Designing a nanobody against a DUF4494 domain

The surface that this nanobody covers on its target, a DUF4494 domain-containing protein, runs from a helix through a short loop and onto a beta strand. It offers charged side chains, room for nonpolar packing, and exposed backbone that can form hydrogen bonds.

The target sequence is: MDEKFFVAKLTFSLPDENTGKMKKVREEKLVKGYSVTDVEAKVTEKYQNFTQDWRITAVSESKIDEVFQ

The starting nanobody is: QVQLQESGGGLVQPGGSLRLSCAASGLTFSTYNMGWFRQAPGKEREFVAMIRAIGGTTDYADSVKGRFTISRDNGKNTVYLQMDSLKPEDTAVYYCAARPPYIGGSYTPERFDSWGQGTQVTVSS

Predicted complex (target, then binder):
Amino acid sequence: MDEKFFVAKLTFSLPDENTGKMKKVREEKLVKGYSVTDVEAKVTEKYQNFTQDWRITAVSESKIDEVFQ
Amino acid sequence: QVQLQESGGGLVQPGGSLRLSCAASGLTFSTYNMGWFRQAPGKEREFVAMIRAIGGTTDYADSVKGRFTISRDNGKNTVYLQMDSLKPEDTAVYYCAARPPYIGGSYTPERFDSWGQGTQVTVSS
């Protein structure tokens, strides 16, 4: 079984380096995996020790089928 | 719906020990990060300890490091707090809390989405 591409959407609470106030930052990650559950676990493992607040808000299969490098 | 039920609180002398238990239902327990908070009268609920599902790593508030040990038993859907060398300052209602794997960061109460009703721990002569 081949891995597929998924998009994981995350929200972070990070300090603004100019003002020092916390701001919500939205990021999207392209992740290879076998399922939504598999990808959620991979992303969780990557960020589980991150000290700034974060949340996975969505994981969905992507239409992307190739990444050129 | 998630349900968390604490037990094991009580009255103990300074220097004594207690073990709190929290039985969980309505969740995939093995994937949830579990923690303990406490609240003394007139104070805000404060973080005590957390144990992660992945890797079983733990964190503790500075005030309890070396005296308290958090652990979990995924077969019993239960998280424990072993409290040794208890001090009067540890007197509080202790709350079990659960955080889904897709939420992380600080150990403030708003980062946890499920709570027990609390169990009283009193450390007094």

Numbering runs sequentially along each chain and follows no antibody scheme. Every structure and outcome here is a prediction, with no affinity measurement behind it.

At the start, the binder's CDR3 lies along the target strand. Binder Y102 and G104 make backbone hydrogen bonds with target I56 and W54, and binder I103 rests against target R55. Binder S106 hydrogen bonds to target D53, while binder R111 forms a salt bridge with it. In CDR2, R52 and I54 meet Q48 of the target helix. Each round makes substitutions in the best design so far and is compared with it.

What happens when the binder takes Y102->R and S106->N? Predicted affinity is much lower, and no reliable pose emerges. The tyrosine packed against target I56, and the serine hydrogen bonded to target D53. A flexible, charged arginine may be a poor substitute for a ring beside isoleucine, though the asparagine could share the blame. The starting design stays.

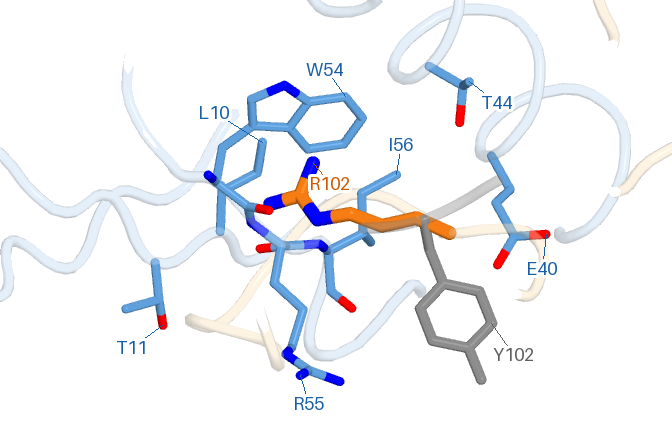
Binder Y102->R is overlaid on the earlier pose near target W54, R55 and I56, with the old side chain gray, the new one orange and target residues blue. Each close-up shows one of several predicted models, with close polar atoms joined by dashes; the text goes by what most predictions agree on, which may be fewer bonds.

How about P101->N with G104->Y? The pair is predicted to be strongly deleterious, leaving the binder without a dependable placement. P101 only grazed target T44 and W54, but proline also restrains a loop. G104 brought its backbone up to target W54, where a large ring may not fit. Neither substitution is kept.

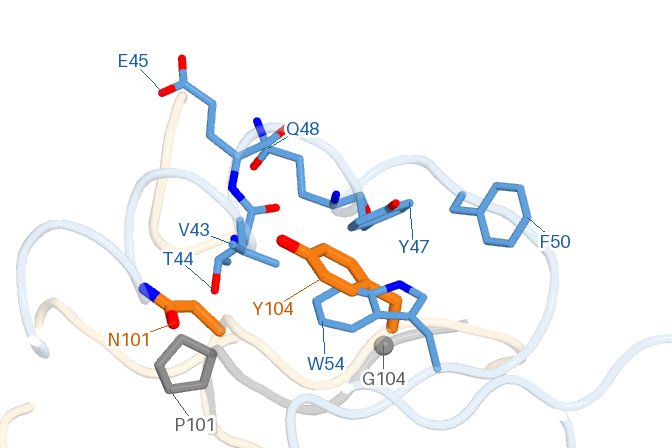
Binder G104->Y and P101->N are overlaid on the earlier pose near target T44, Y47, Q48 and W54.

Next come I54->V and S106->N: what do they do? Predicted affinity falls sharply, and the model cannot settle on a complex. Valine is a carbon short of the isoleucine that leaned on target Q48, and asparagine moves the polar group that met target D53. S106->N has now appeared in two poor pairs, which casts suspicion on it without isolating it.

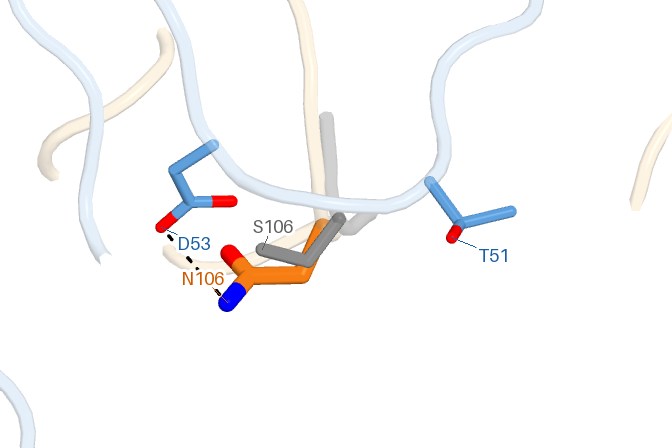
Binder S106->N is shown beside target T51 and D53.

Where do Y102->W and R111->T lead? Together they are predicted to be beneficial. W102 retains the backbone hydrogen bond and packing with target I56, and its larger ring also reaches E40 on the target helix. T111 still touches target D53, but gives up the salt bridge and a hydrogen bond to the backbone of target W54. It also removes a positive charge from beside target R55. Wider packing or relief from repulsion could explain the gain, and both substitutions go forward.

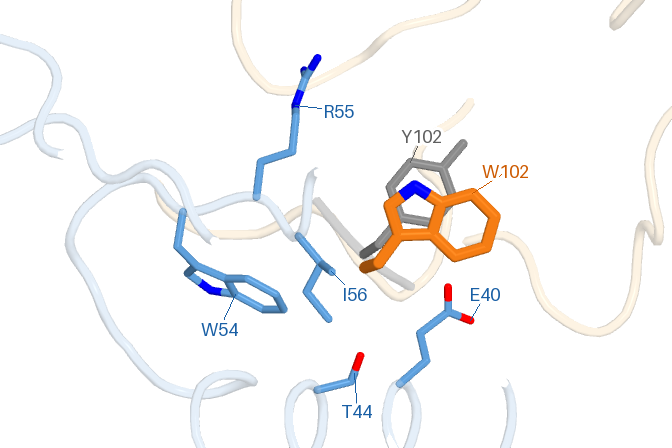
Binder Y102->W is shown with target E40, T44, W54, R55 and I56.

What follows from T31->R and P101->Y? Predicted affinity is much higher. In CDR1, T31 had no lasting contact, whereas R31 forms a salt bridge with target E40. Y101 lays its ring against target E40 and T44, where proline hardly reached the surface. Elsewhere, binder I54 gains packing on target A41 and T44, and binder R52 on target Q48, although T111 slips away from target D53. The binder appears to seat itself more fully on the helix, an effect that belongs to the pair. This is now the best design so far.

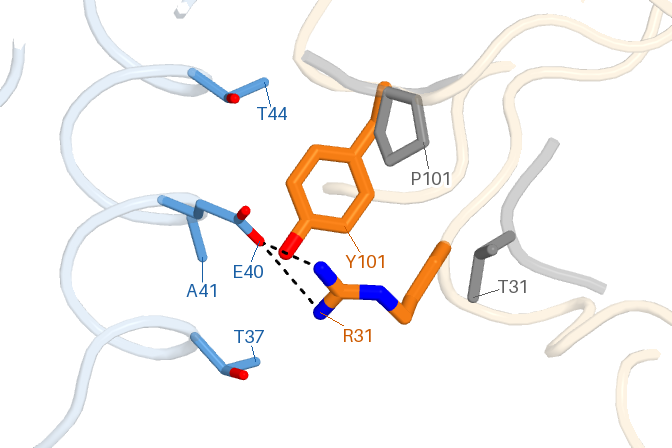
Binder P101->Y and T31->R are shown against target T37, E40, A41 and T44.

What is the effect of I54->V with I103->L? It is predicted to be highly deleterious, with no trustworthy pose. By now binder I54 fits against target A41, T44 and E45, while I103 rests on target R55. Valine shortens the first side chain, and leucine moves the branch point of the second. Both remain hydrophobic, so shape seems to matter in at least one place. The isoleucines stay.

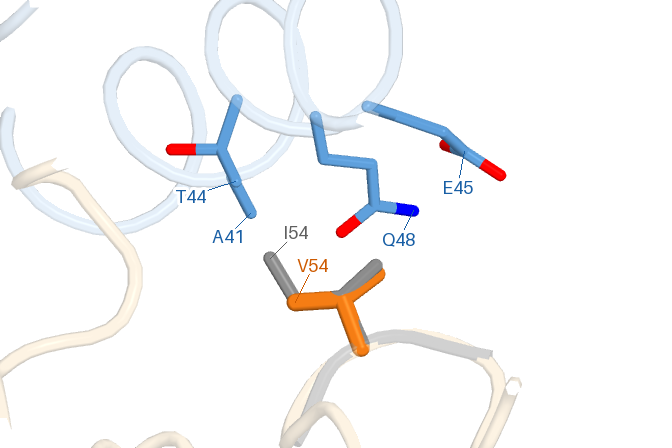
Binder I54->V is overlaid on the earlier pose beside target A41, T44, E45 and Q48.

And if the substitutions are Y101->N and G104->Q? Predicted affinity drops steeply, and the binder's position becomes uncertain. Asparagine cannot cover target E40 and T44 as the tyrosine ring did. Glutamine adds a side chain where glycine paired closely with the backbone of target W54. Lost packing and crowding are both plausible, and the pair is dropped.

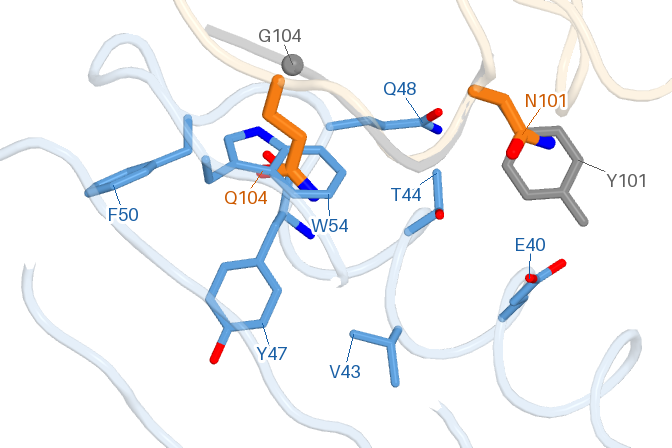
Binder G104->Q and Y101->N are overlaid on the earlier pose near target E40, T44, Q48 and W54.

How does the design fare with R31->Y and Y101->A? These are predicted to be severely deleterious, and no convincing complex forms. Both old side chains engaged target E40, one by charge and the other by packing. A neutral tyrosine cannot make the salt bridge, and alanine leaves only a methyl group in place of the ring, so the hold on the helix probably suffers. Neither is retained.

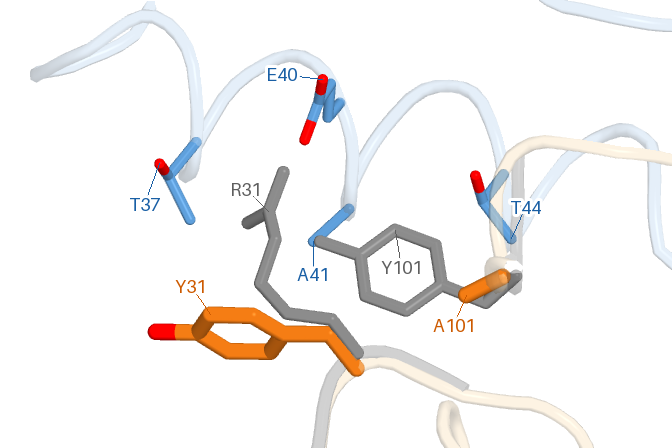
Binder Y101->A and R31->Y are overlaid on the earlier pose near target E40, A41 and T44.

What if R31->Y is paired with Y101->H? Again predicted affinity is far lower, this time with a shifted pose. Y31 finds no stable partner, and H101 merely brushes target E27, having left E40 and T44. Binder I54 also loses its packing on target T44 and E45. Keeping a ring at position 101 is apparently not enough when that ring is smaller and the salt bridge is gone. The design keeps R31 and Y101.

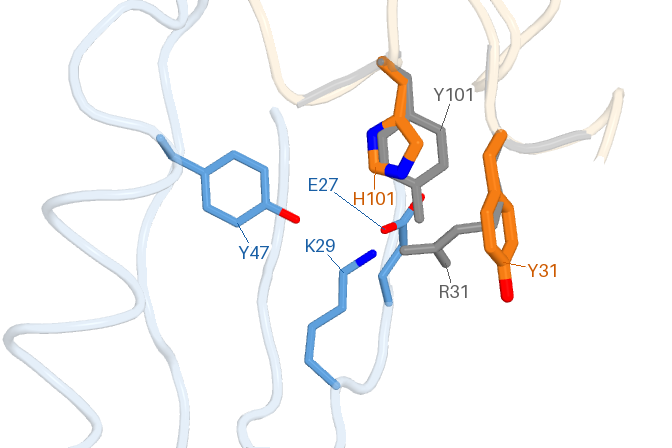
Binder Y101->H and R31->Y are shown with target E27, K29 and Y47, the old binder laid onto the new pose.

What do R52->L and G104->K bring? The prediction is a large loss of affinity, without a well-defined pose. Binder R52 packed on target Q48 and hydrogen bonded to its backbone, a bond that a leucine side chain cannot make. Lysine puts length and charge where glycine met target W54. Either could be responsible, and both are set aside.

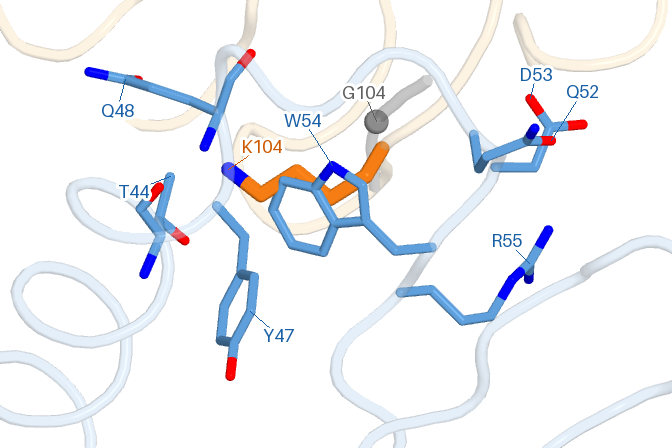
Binder G104->K is overlaid on the earlier pose near target Q48, D53, W54 and R55.

What about two tyrosines, R52->Y and S106->Y? They are predicted to be deleterious, though less drastically. Y52 still packs on target Q48 but loses the hydrogen bond to its backbone. Y106 keeps the backbone hydrogen bond to target D53 but loses the one that the serine side chain supplied. The rings seem to be accommodated at the expense of polar contacts, so the best design so far stands.

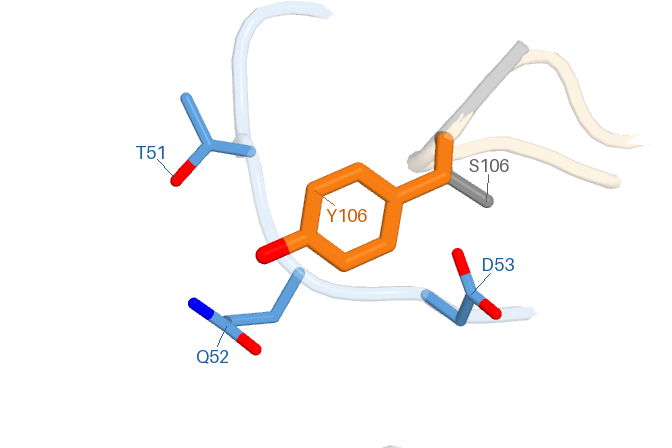
Binder S106->Y is shown beside target T51, Q52 and D53.

And two methionines, I54->M and G104->M? Predicted affinity is greatly reduced, and no pose can be trusted. Methionine trades the compact, branched shape that sat on target A41, T44 and E45 for a flexible chain. At binder position 104 it adds bulk beside target W54. Every replacement of that glycine has fared badly, which suggests a tight space, although each came with a second substitution. This pair is also discarded.

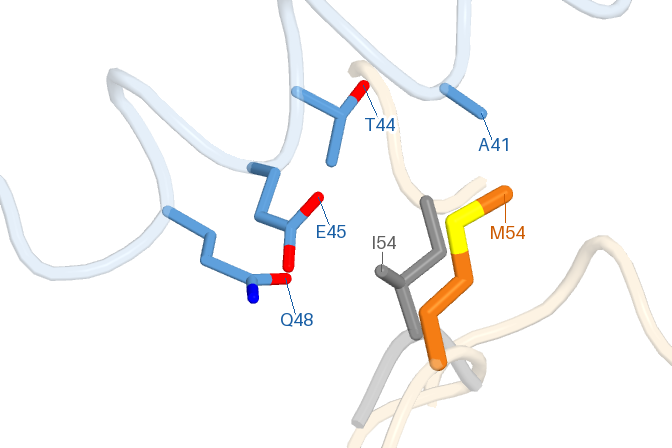
Binder I54->M is overlaid on the earlier pose beside target A41, T44, E45 and Q48.

What comes of W102->Y and Y107->L? The combination is predicted to be strongly deleterious. W102 bridged target E40 and I56, but Y102 turns up elsewhere, packing on target F12 and E27 and hydrogen bonding to K29 and Y47. The salt bridge from binder R31 to target E40 disappears. Position 107 makes no sustained contact either way. Since tyrosine at 102 sat on target I56 in the starting design, the contacts alone do not explain this move, and Y107 may help shape the loop. W102 and Y107 remain.

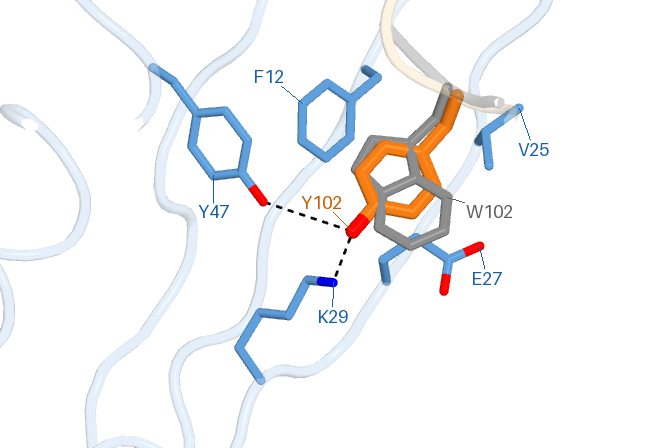
Binder W102->Y is shown with target F12, E27, K29 and Y47, the old binder laid onto the new pose.

How do R31->L and I54->R play out? Much lower affinity is predicted, and the binder finds no clear position. Leucine removes the charge that paired with target E40. Arginine at 54 might seem a match for target E45, but it replaces a side chain that packed on A41 and T44 as well, and a new charge may not repay that loss. Neither goes forward.

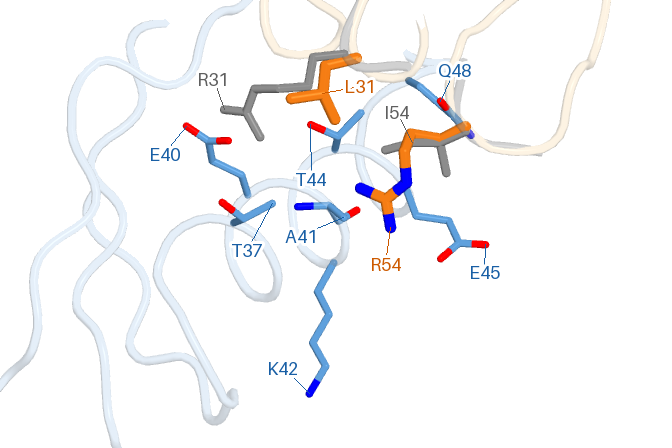
Binder I54->R and R31->L are overlaid on the earlier pose near target E40, A41, T44 and E45.

What is the result of I54->L with G105->Y? It is predicted to be very deleterious, with no credible pose. Leucine has the size of isoleucine but would present a different shape to the target helix. Binder G105 lay lightly along target F50 through W54, where a tyrosine could collide or alter the turn of CDR3. The two effects cannot be separated, and the design is unchanged.

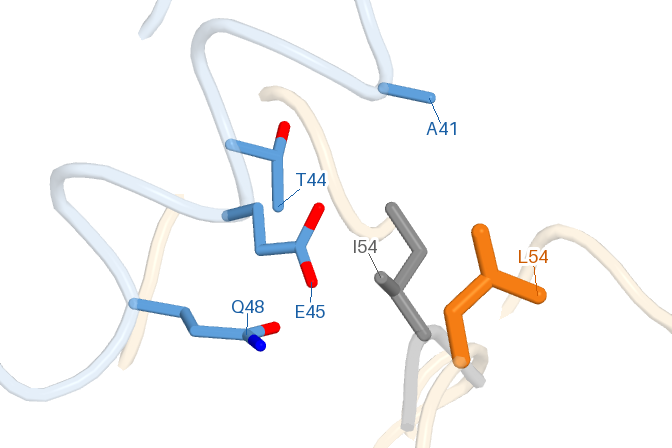
Binder I54->L is overlaid on the earlier pose beside target A41, T44, E45 and Q48.

What happens with S106->H and T111->R? Predicted affinity is higher. H106 preserves the backbone and side-chain hydrogen bonding to target D53 and adds packing against it. Where T111 scarcely touched D53, the restored arginine packs on it, forms a salt bridge and hydrogen bonds to the backbone of target W54, despite again lying near target R55. The firmer hold on D53 is the likely reason, and both substitutions are kept. Arginine's return also hints that the earlier gain owed more to W102 than to T111, though neither was tried alone.

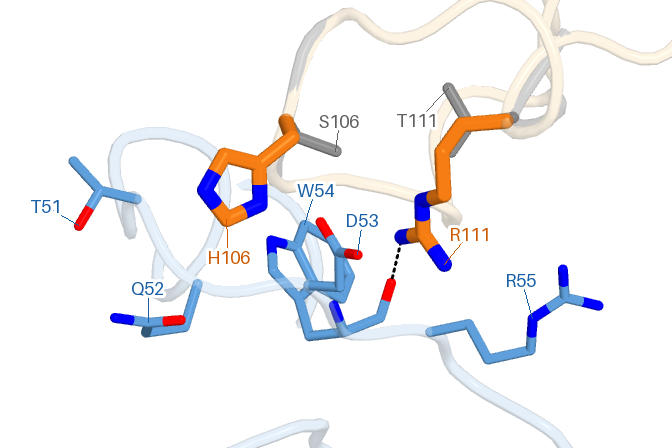
Binder S106->H and T111->R are shown with target D53, W54 and R55.

That design is the best overall, with much higher predicted affinity than the start and a confidently modelled interface. Its net substitutions are T31->R, P101->Y, Y102->W and S106->H. In this complex, binder Y101 also hydrogen bonds to target E40 and packs on A41.

The final sequence is: QVQLQESGGGLVQPGGSLRLSCAASGLTFSRYNMGWFRQAPGKEREFVAMIRAIGGTTDYADSVKGRFTISRDNGKNTVYLQMDSLKPEDTAVYYCAARPYWIGGHYTPERFDSWGQGTQVTVSS

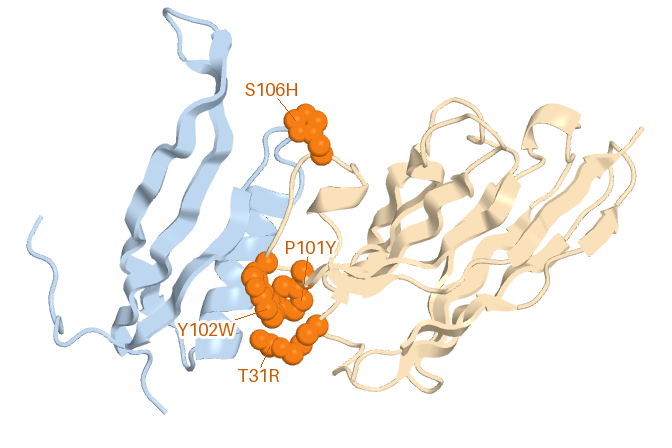
The whole final complex is shown with the target pale blue, the binder pale orange, and side chains that differ from the start as orange spheres.

So what does this target want? The predictions favor a binder that holds the helix and strand together. On the helix, they favor arginine at binder position 31 for target E40, tyrosine at 101 over E40, A41 and T44, isoleucine at 54 against A41, T44 and E45, and arginine at 52 for the backbone of Q48. Tryptophan at 102 links target E40 to I56. Along the strand, they favor isoleucine at 103 on target R55, glycine at 104 pairing with W54, and histidine at 106 with arginine at 111 around D53.

The predictions disfavor adding side chains at binder positions 104 and 105, reshaping I54, shrinking the rings at 101 and 102, and giving up the polar contacts of R31 or R52. Because every substitution came with a partner, these preferences are inferred from combinations, and they are firmest where the same pattern recurs.